Student: Which surface of the target does this minibinder cover?

Tutor: The target is a bacterial DinB-like domain-containing protein. The 78-residue binder lies over one of its loops and parts of the neighbouring helices, a surface of aromatic, polar and positively charged side chains. All structures and binding effects here are computed predictions, not measurements.

Student: The target sequence is: MPRPVAAEYAPYYGRYIDKVPDGDLLRTLEDQGRETQAVLAGLSEAKALHRYAPGTWSVKEVIGHVTDTERVFSYRALRFARGDAIALPGFDENAWVPAGSFDARSLKDLAAELDVVRRATIALFRGLDAAALARRGTASDNAVSVRAIAWIIAGHERHHVALLHERYKV

The starting binder is: SHVPMNDEQFAAFLEELTPAEQRRARFLRNEVRRKARAFNSRDDDETGEQLDAAFEALEEFLDDHRDALDAMPAKFQQ

Taking the best design so far as the parent each time, what does G48E do?

Tutor: Computed binding goes up sharply. Gly48, in the binder's third helix, only grazes target Arg167, whereas glutamate reaches that arginine and forms a salt bridge. Binder Asp52 already pairs with it, so a second negative charge probably strengthens this anchor. The mutant becomes the parent.

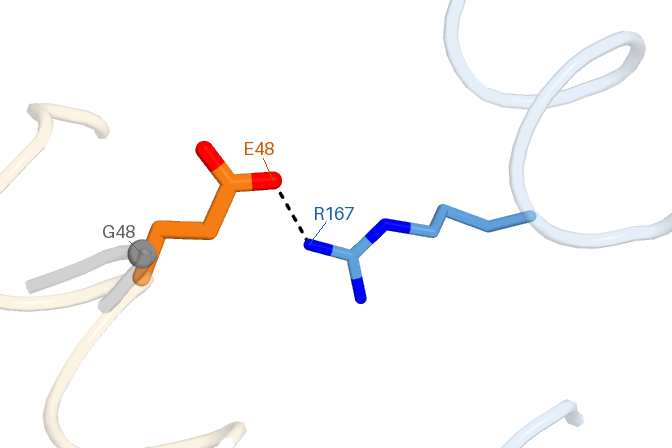
G48E beside target Arg167, with the old side chain gray, the new one orange and target residues blue. Each close-up shows one of several predicted models, with close polar atoms joined by dashes; the text follows the consensus of the predictions, so the two can differ.

Student: What about P4W/V32F?

Tutor: It scores far below the parent. Pro4, in the binder's opening loop, rests against target Arg51, Tyr52 and Ala53, and Val32 in helix 2 meets target Pro54. The mutant has no reliable placement. Large aromatic rings may crowd this target loop, though neither change can be blamed separately.

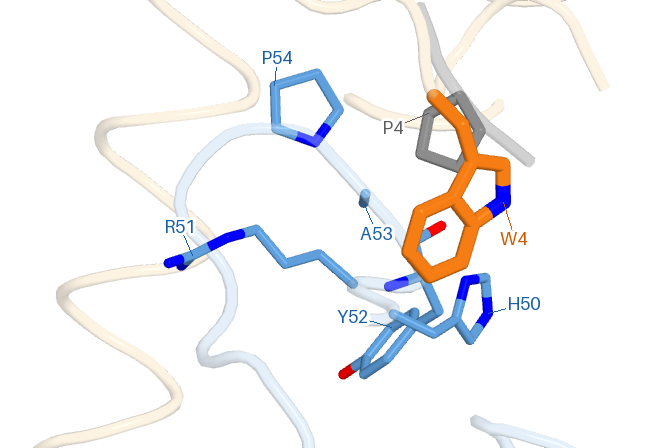
P4W overlaid on the parent's pose, with target residues His50 to Pro54.

Student: How does N40Q fare?

Tutor: Computed binding goes down steeply. In helix 2, Asn40 lies against target Trp57 and hydrogen-bonds to target Asn94. Glutamine carries the same amide one carbon farther out, which may fit poorly in this parent, but its contacts are too uncertain to tell.

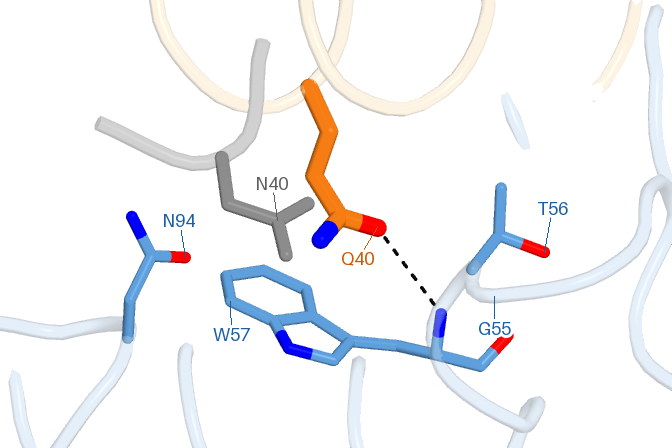
N40Q with target Gly55, Thr56, Trp57 and Asn94.

Student: And H2Y/E48P?

Tutor: This mutant scores below the parent. His2, in the opening loop, brushes target His50, while tyrosine finds no consistent partner. Pro48 touches target Tyr52 and Arg167 but cannot keep the salt bridge, and may distort helix 3. The binder shifts: its Phe39 gains contacts as its Pro4 and Arg29 lose some on the target loop. The missing charge is a plausible cause, though not an isolated one.

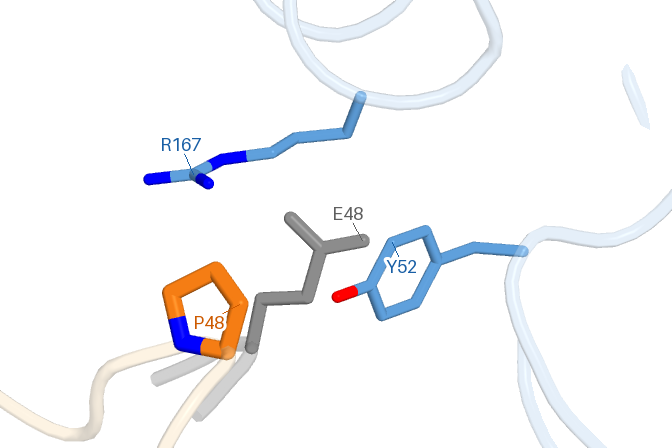
E48P near target Tyr52 and Arg167, with the parent overlaid on the new pose.

Student: What happens with D43L?

Tutor: Computed binding goes down a long way. Asp43 sits in the binder loop between helices 2 and 3. On the target, it makes backbone hydrogen bonds with Tyr12 and Arg15, a salt bridge with Arg15 and a hydrogen bond with His159. Leucine's nonpolar side chain offers neither charge nor hydrogen bonds, which may be why no dependable complex emerges.

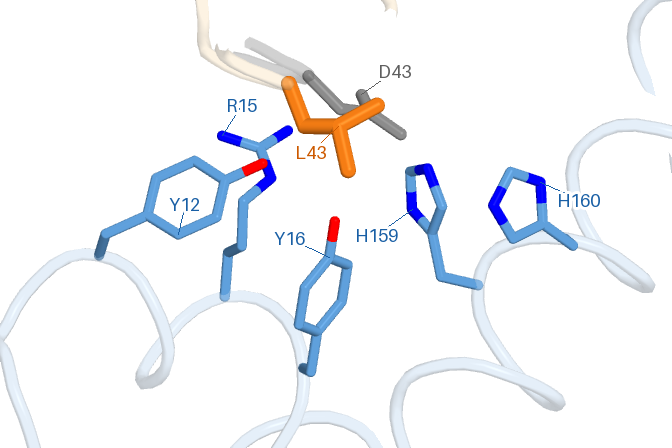
D43L overlaid on the parent's pose, near target Tyr12, Arg15 and His159.

Student: Where does D52Y land?

Tutor: Far below the parent. Tyrosine removes the helix 3 charge that pairs with target Arg167, and the binder's position becomes uncertain. Binder Glu48 apparently cannot make up for the lost salt bridge, or the ring is too bulky.

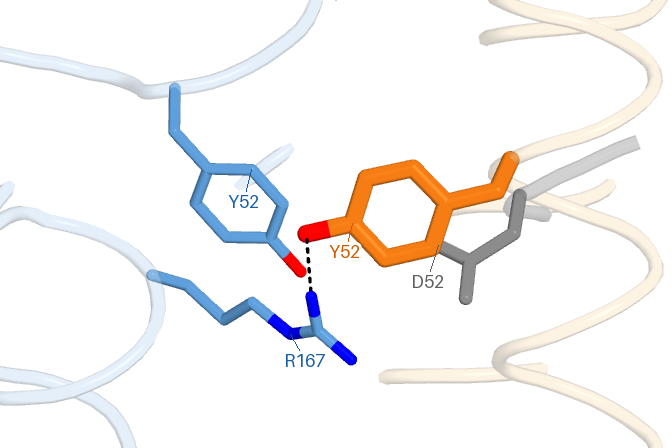
D52Y with target Tyr52 and Arg167.

Student: What does D43N do?

Tutor: It scores far below the parent, with no convincing docked arrangement. Asparagine keeps aspartate's size and can still hydrogen-bond, but it is neutral. That suggests the negative charge facing target Arg15 matters in itself.

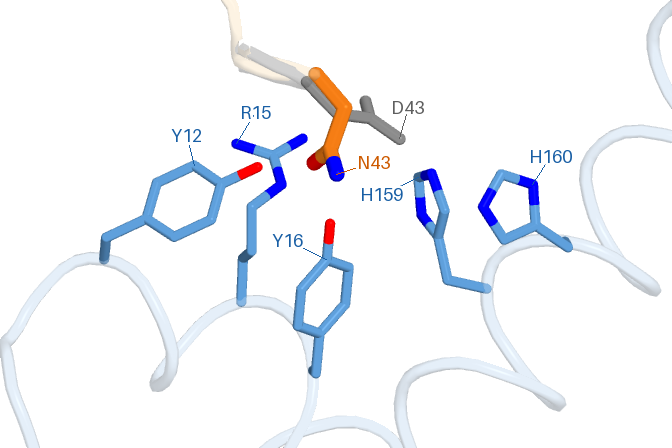
D43N overlaid on the parent's pose, near target Tyr12, Arg15 and His159.

Student: And D43M/L51I?

Tutor: Computed binding goes down heavily, and the new contacts cannot be trusted. Methionine gives up the Asp43 carboxylate, while isoleucine reshapes the helix 3 side chain that leans on target Tyr52. Given the other changes at position 43, methionine could account for the drop, so isoleucine's own effect stays unknown.

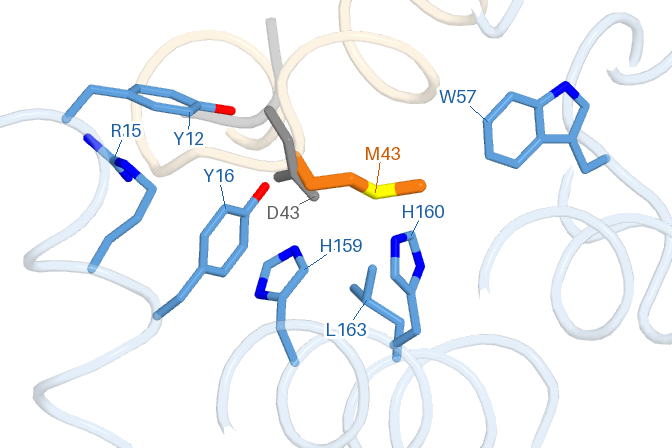
D43M amid target Tyr12, Arg15, Tyr16, Trp57 and His159.

Student: How about R33G?

Tutor: It scores about level with the parent, which is retained. Arg33 in helix 2 lies against target Pro54, and glycine hardly reaches it. Elsewhere, binder Asn40 gains packing with target Asn94, and binder Arg42 loses it with target Tyr12. The long side chain at position 33 seems dispensable here.

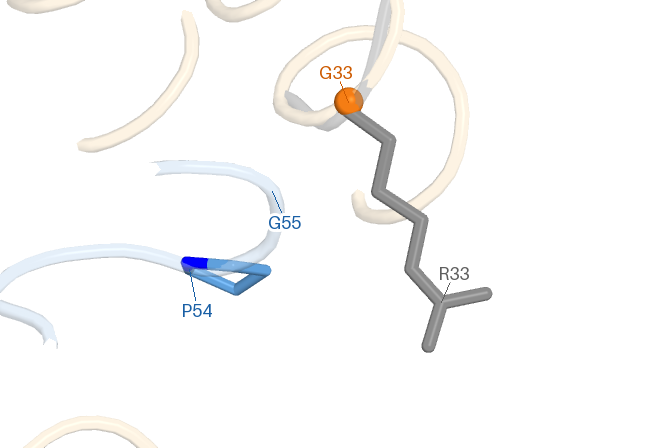
R33G beside target Pro54 and Gly55.

Student: What comes of N40D?

Tutor: Computed binding goes down sharply, leaving no clear binding mode. Aspartate matches asparagine's size but replaces a hydrogen-bond donor with a negative charge, which probably suits the space between target Trp57 and Asn94 poorly.

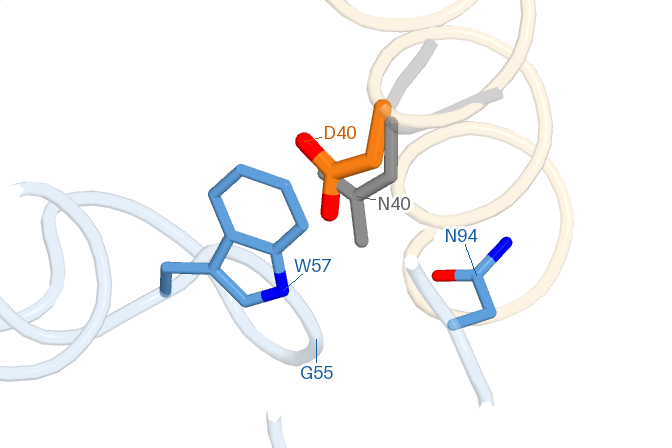
N40D overlaid on the parent's pose, with target Gly55, Trp57 and Asn94.

Student: And D44E?

Tutor: The mutant scores far below the parent. Asp44, in the binder's connecting loop, only skims target Arg15, and glutamate keeps its charge, yet the binder can no longer be placed reliably. The contacts don't explain so large a loss.

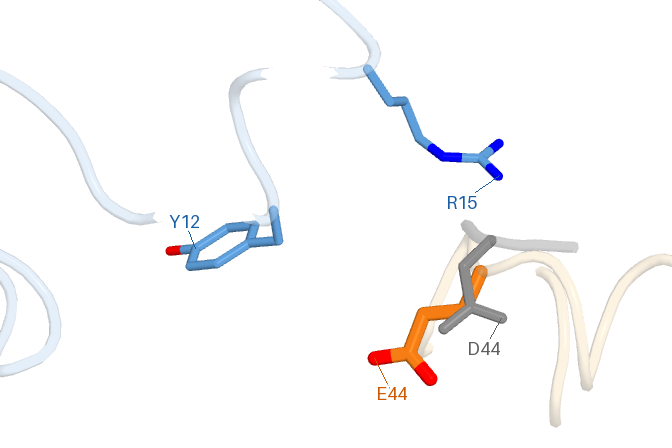
D44E near target Tyr12 and Arg15.

Student: What about R33K/N40Q?

Tutor: Computed binding goes up, and both changes join Glu48 in the parent. Lys33 keeps the contact with target Pro54 and adds Gly55. Like asparagine, Gln40 touches target Trp57 and hydrogen-bonds to Asn94, but it also meets Thr56 and bonds to the backbone of Gly55 and Trp57. Other contacts rearrange: binder Phe55 picks up target Tyr52, for example, while binder Ser41 loses its hydrogen bond to target Asn94.

Since N40Q alone scores far below its parent, glutamine's effect depends on position 33. Perhaps lysine lets helix 2 settle where the longer amide can reach the target's backbone.

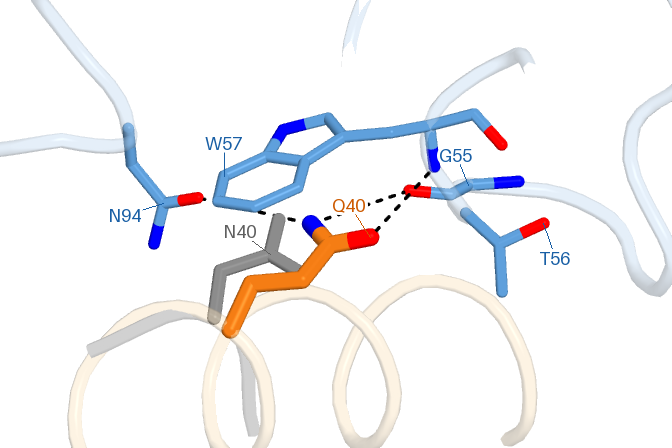
N40Q in the R33K/N40Q mutant, with target Gly55, Thr56, Trp57 and Asn94.

Student: How does R37K/F39Y compare?

Tutor: It scores far below the new parent, and its placement is doubtful. Both positions lie in helix 2, where Arg37 touches target Asn94 and makes a backbone hydrogen bond to it, and Phe39 sits against target Leu163. Tyrosine's hydroxyl may disturb that nonpolar contact, or lysine may fit less well. The pair doesn't separate these possibilities.

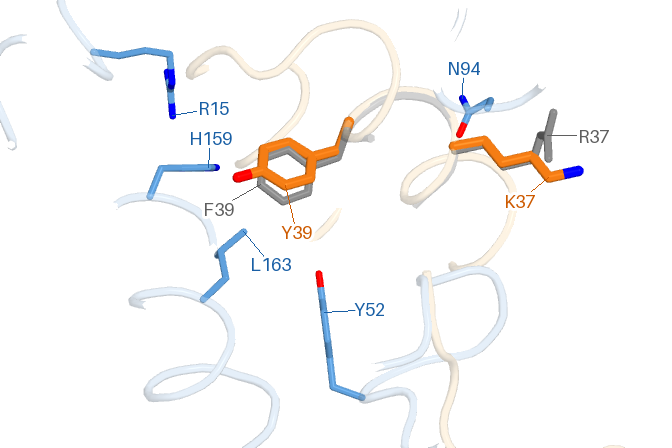
R37K/F39Y overlaid on the parent's pose, near target Tyr52, Asn94 and Leu163.

Student: And L51K?

Tutor: Computed binding goes down greatly, with no trustworthy model of the complex. Leu51 gives the ring of target Tyr52 a hydrophobic partner. Lysine brings a positive charge there, near target Arg167, so poorer packing and repulsion could both contribute.

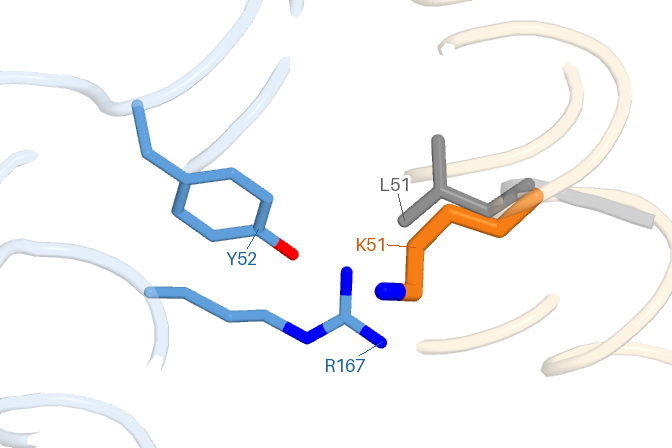
L51K overlaid on the parent's pose, with target Tyr52 and Arg167.

Student: What does Q40Y/S41H do?

Tutor: This pair scores far below the parent and has no well-defined position. Tyrosine lacks the amide with which Gln40 links the target loop to Asn94. Histidine puts a ring where Ser41, late in helix 2, lightly touches target Glu93 and Asn94. Lost hydrogen bonds or crowding from either ring might be responsible.

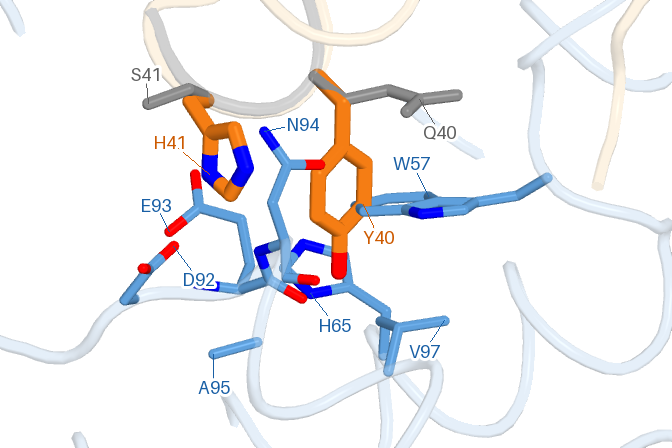
Q40Y/S41H overlaid on the parent's pose, near target Trp57, Glu93 and Asn94.

Student: How about S41N?

Tutor: Computed binding goes down by a wide margin. Asn41 turns serine's faint contact with target Asn94 into a hydrogen bond. However, binder Arg37 loses its backbone bond to Asn94, and target Gly55 loses both its packing with binder Ala36 and its bond with binder Gln40. The larger side chain seems to gain one bond at its neighbours' expense.

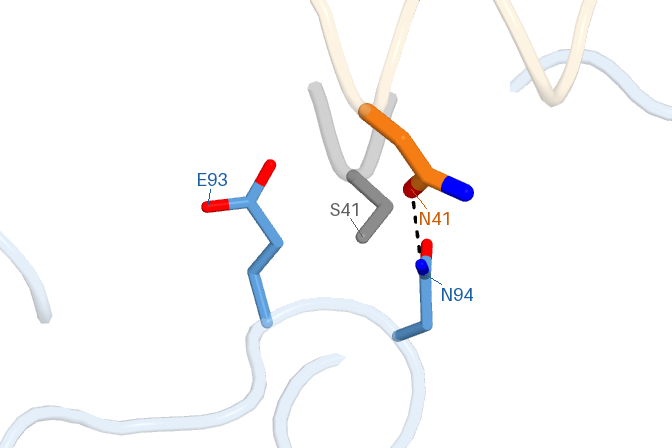
S41N beside target Glu93 and Asn94.

Student: And R37H/F55M?

Tutor: It scores above the parent, and both changes are kept. His37 preserves the packing and backbone hydrogen bond with target Asn94. Met55, in helix 3, covers target Tyr52 and Ala53 as phenylalanine does, while binder Pro4 loses contact with target His50. Flexible methionine may fit the loop more comfortably, but the contacts show no clear cause, and neither change can take the credit alone.

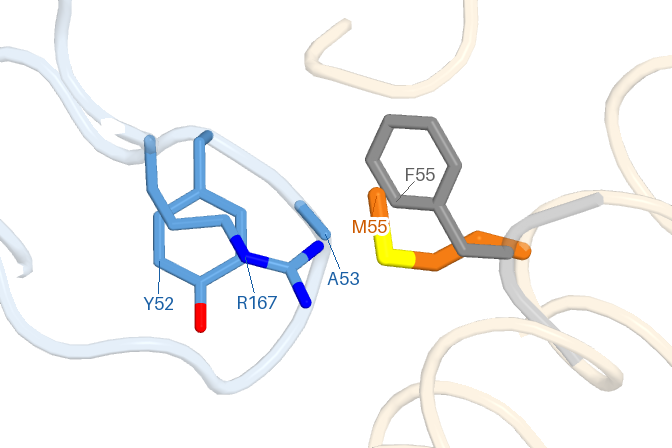
F55M with target Tyr52, Ala53 and Arg167.

Student: Which design ranks highest overall?

Tutor: The one carrying R33K/R37H/N40Q/G48E/F55M, which scores far above the start and has a confidently predicted interface. Its sequence is: SHVPMNDEQFAAFLEELTPAEQRRARFLRNEVKRKAHAFQSRDDDETEEQLDAAMEALEEFLDDHRDALDAMPAKFQQ

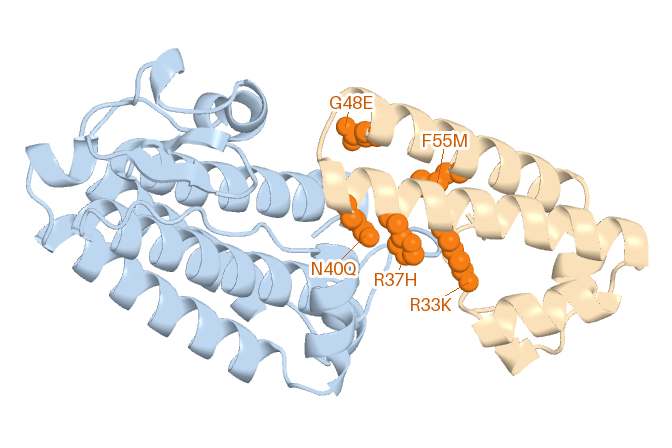
The whole final complex, with the target pale blue, the binder pale orange and side chains that differ from the start as orange spheres.

Student: So what does this target want from a binder?

Tutor: The predictions favor acidic side chains facing the target's arginines: Glu48 and Asp52 at Arg167, and Asp43 and Asp44 near Arg15. In the final model, Asp44 makes the salt bridge to Arg15, while Asp43 hydrogen-bonds to target Tyr16 and His159. Even close substitutes at 43 and 44 lower computed binding.

Along the target loop from Tyr52 to Thr56, they favor nonpolar packing from binder Pro4, Val32, Ala36, Leu51 and Met55, with binder Phe39 on target Leu163. Met55 is supported only together with His37, which faces target Asn94. Binder position 40 does best with a neutral amide, either asparagine or, with Lys33, glutamine that bonds to the loop's backbone. Position 41 does best as small serine.

They disfavor removing the acidic charges, putting aspartate at 40 or lysine at 51, enlarging position 41, and adding pairs of bulky rings at 4 and 32 or at 40 and 41.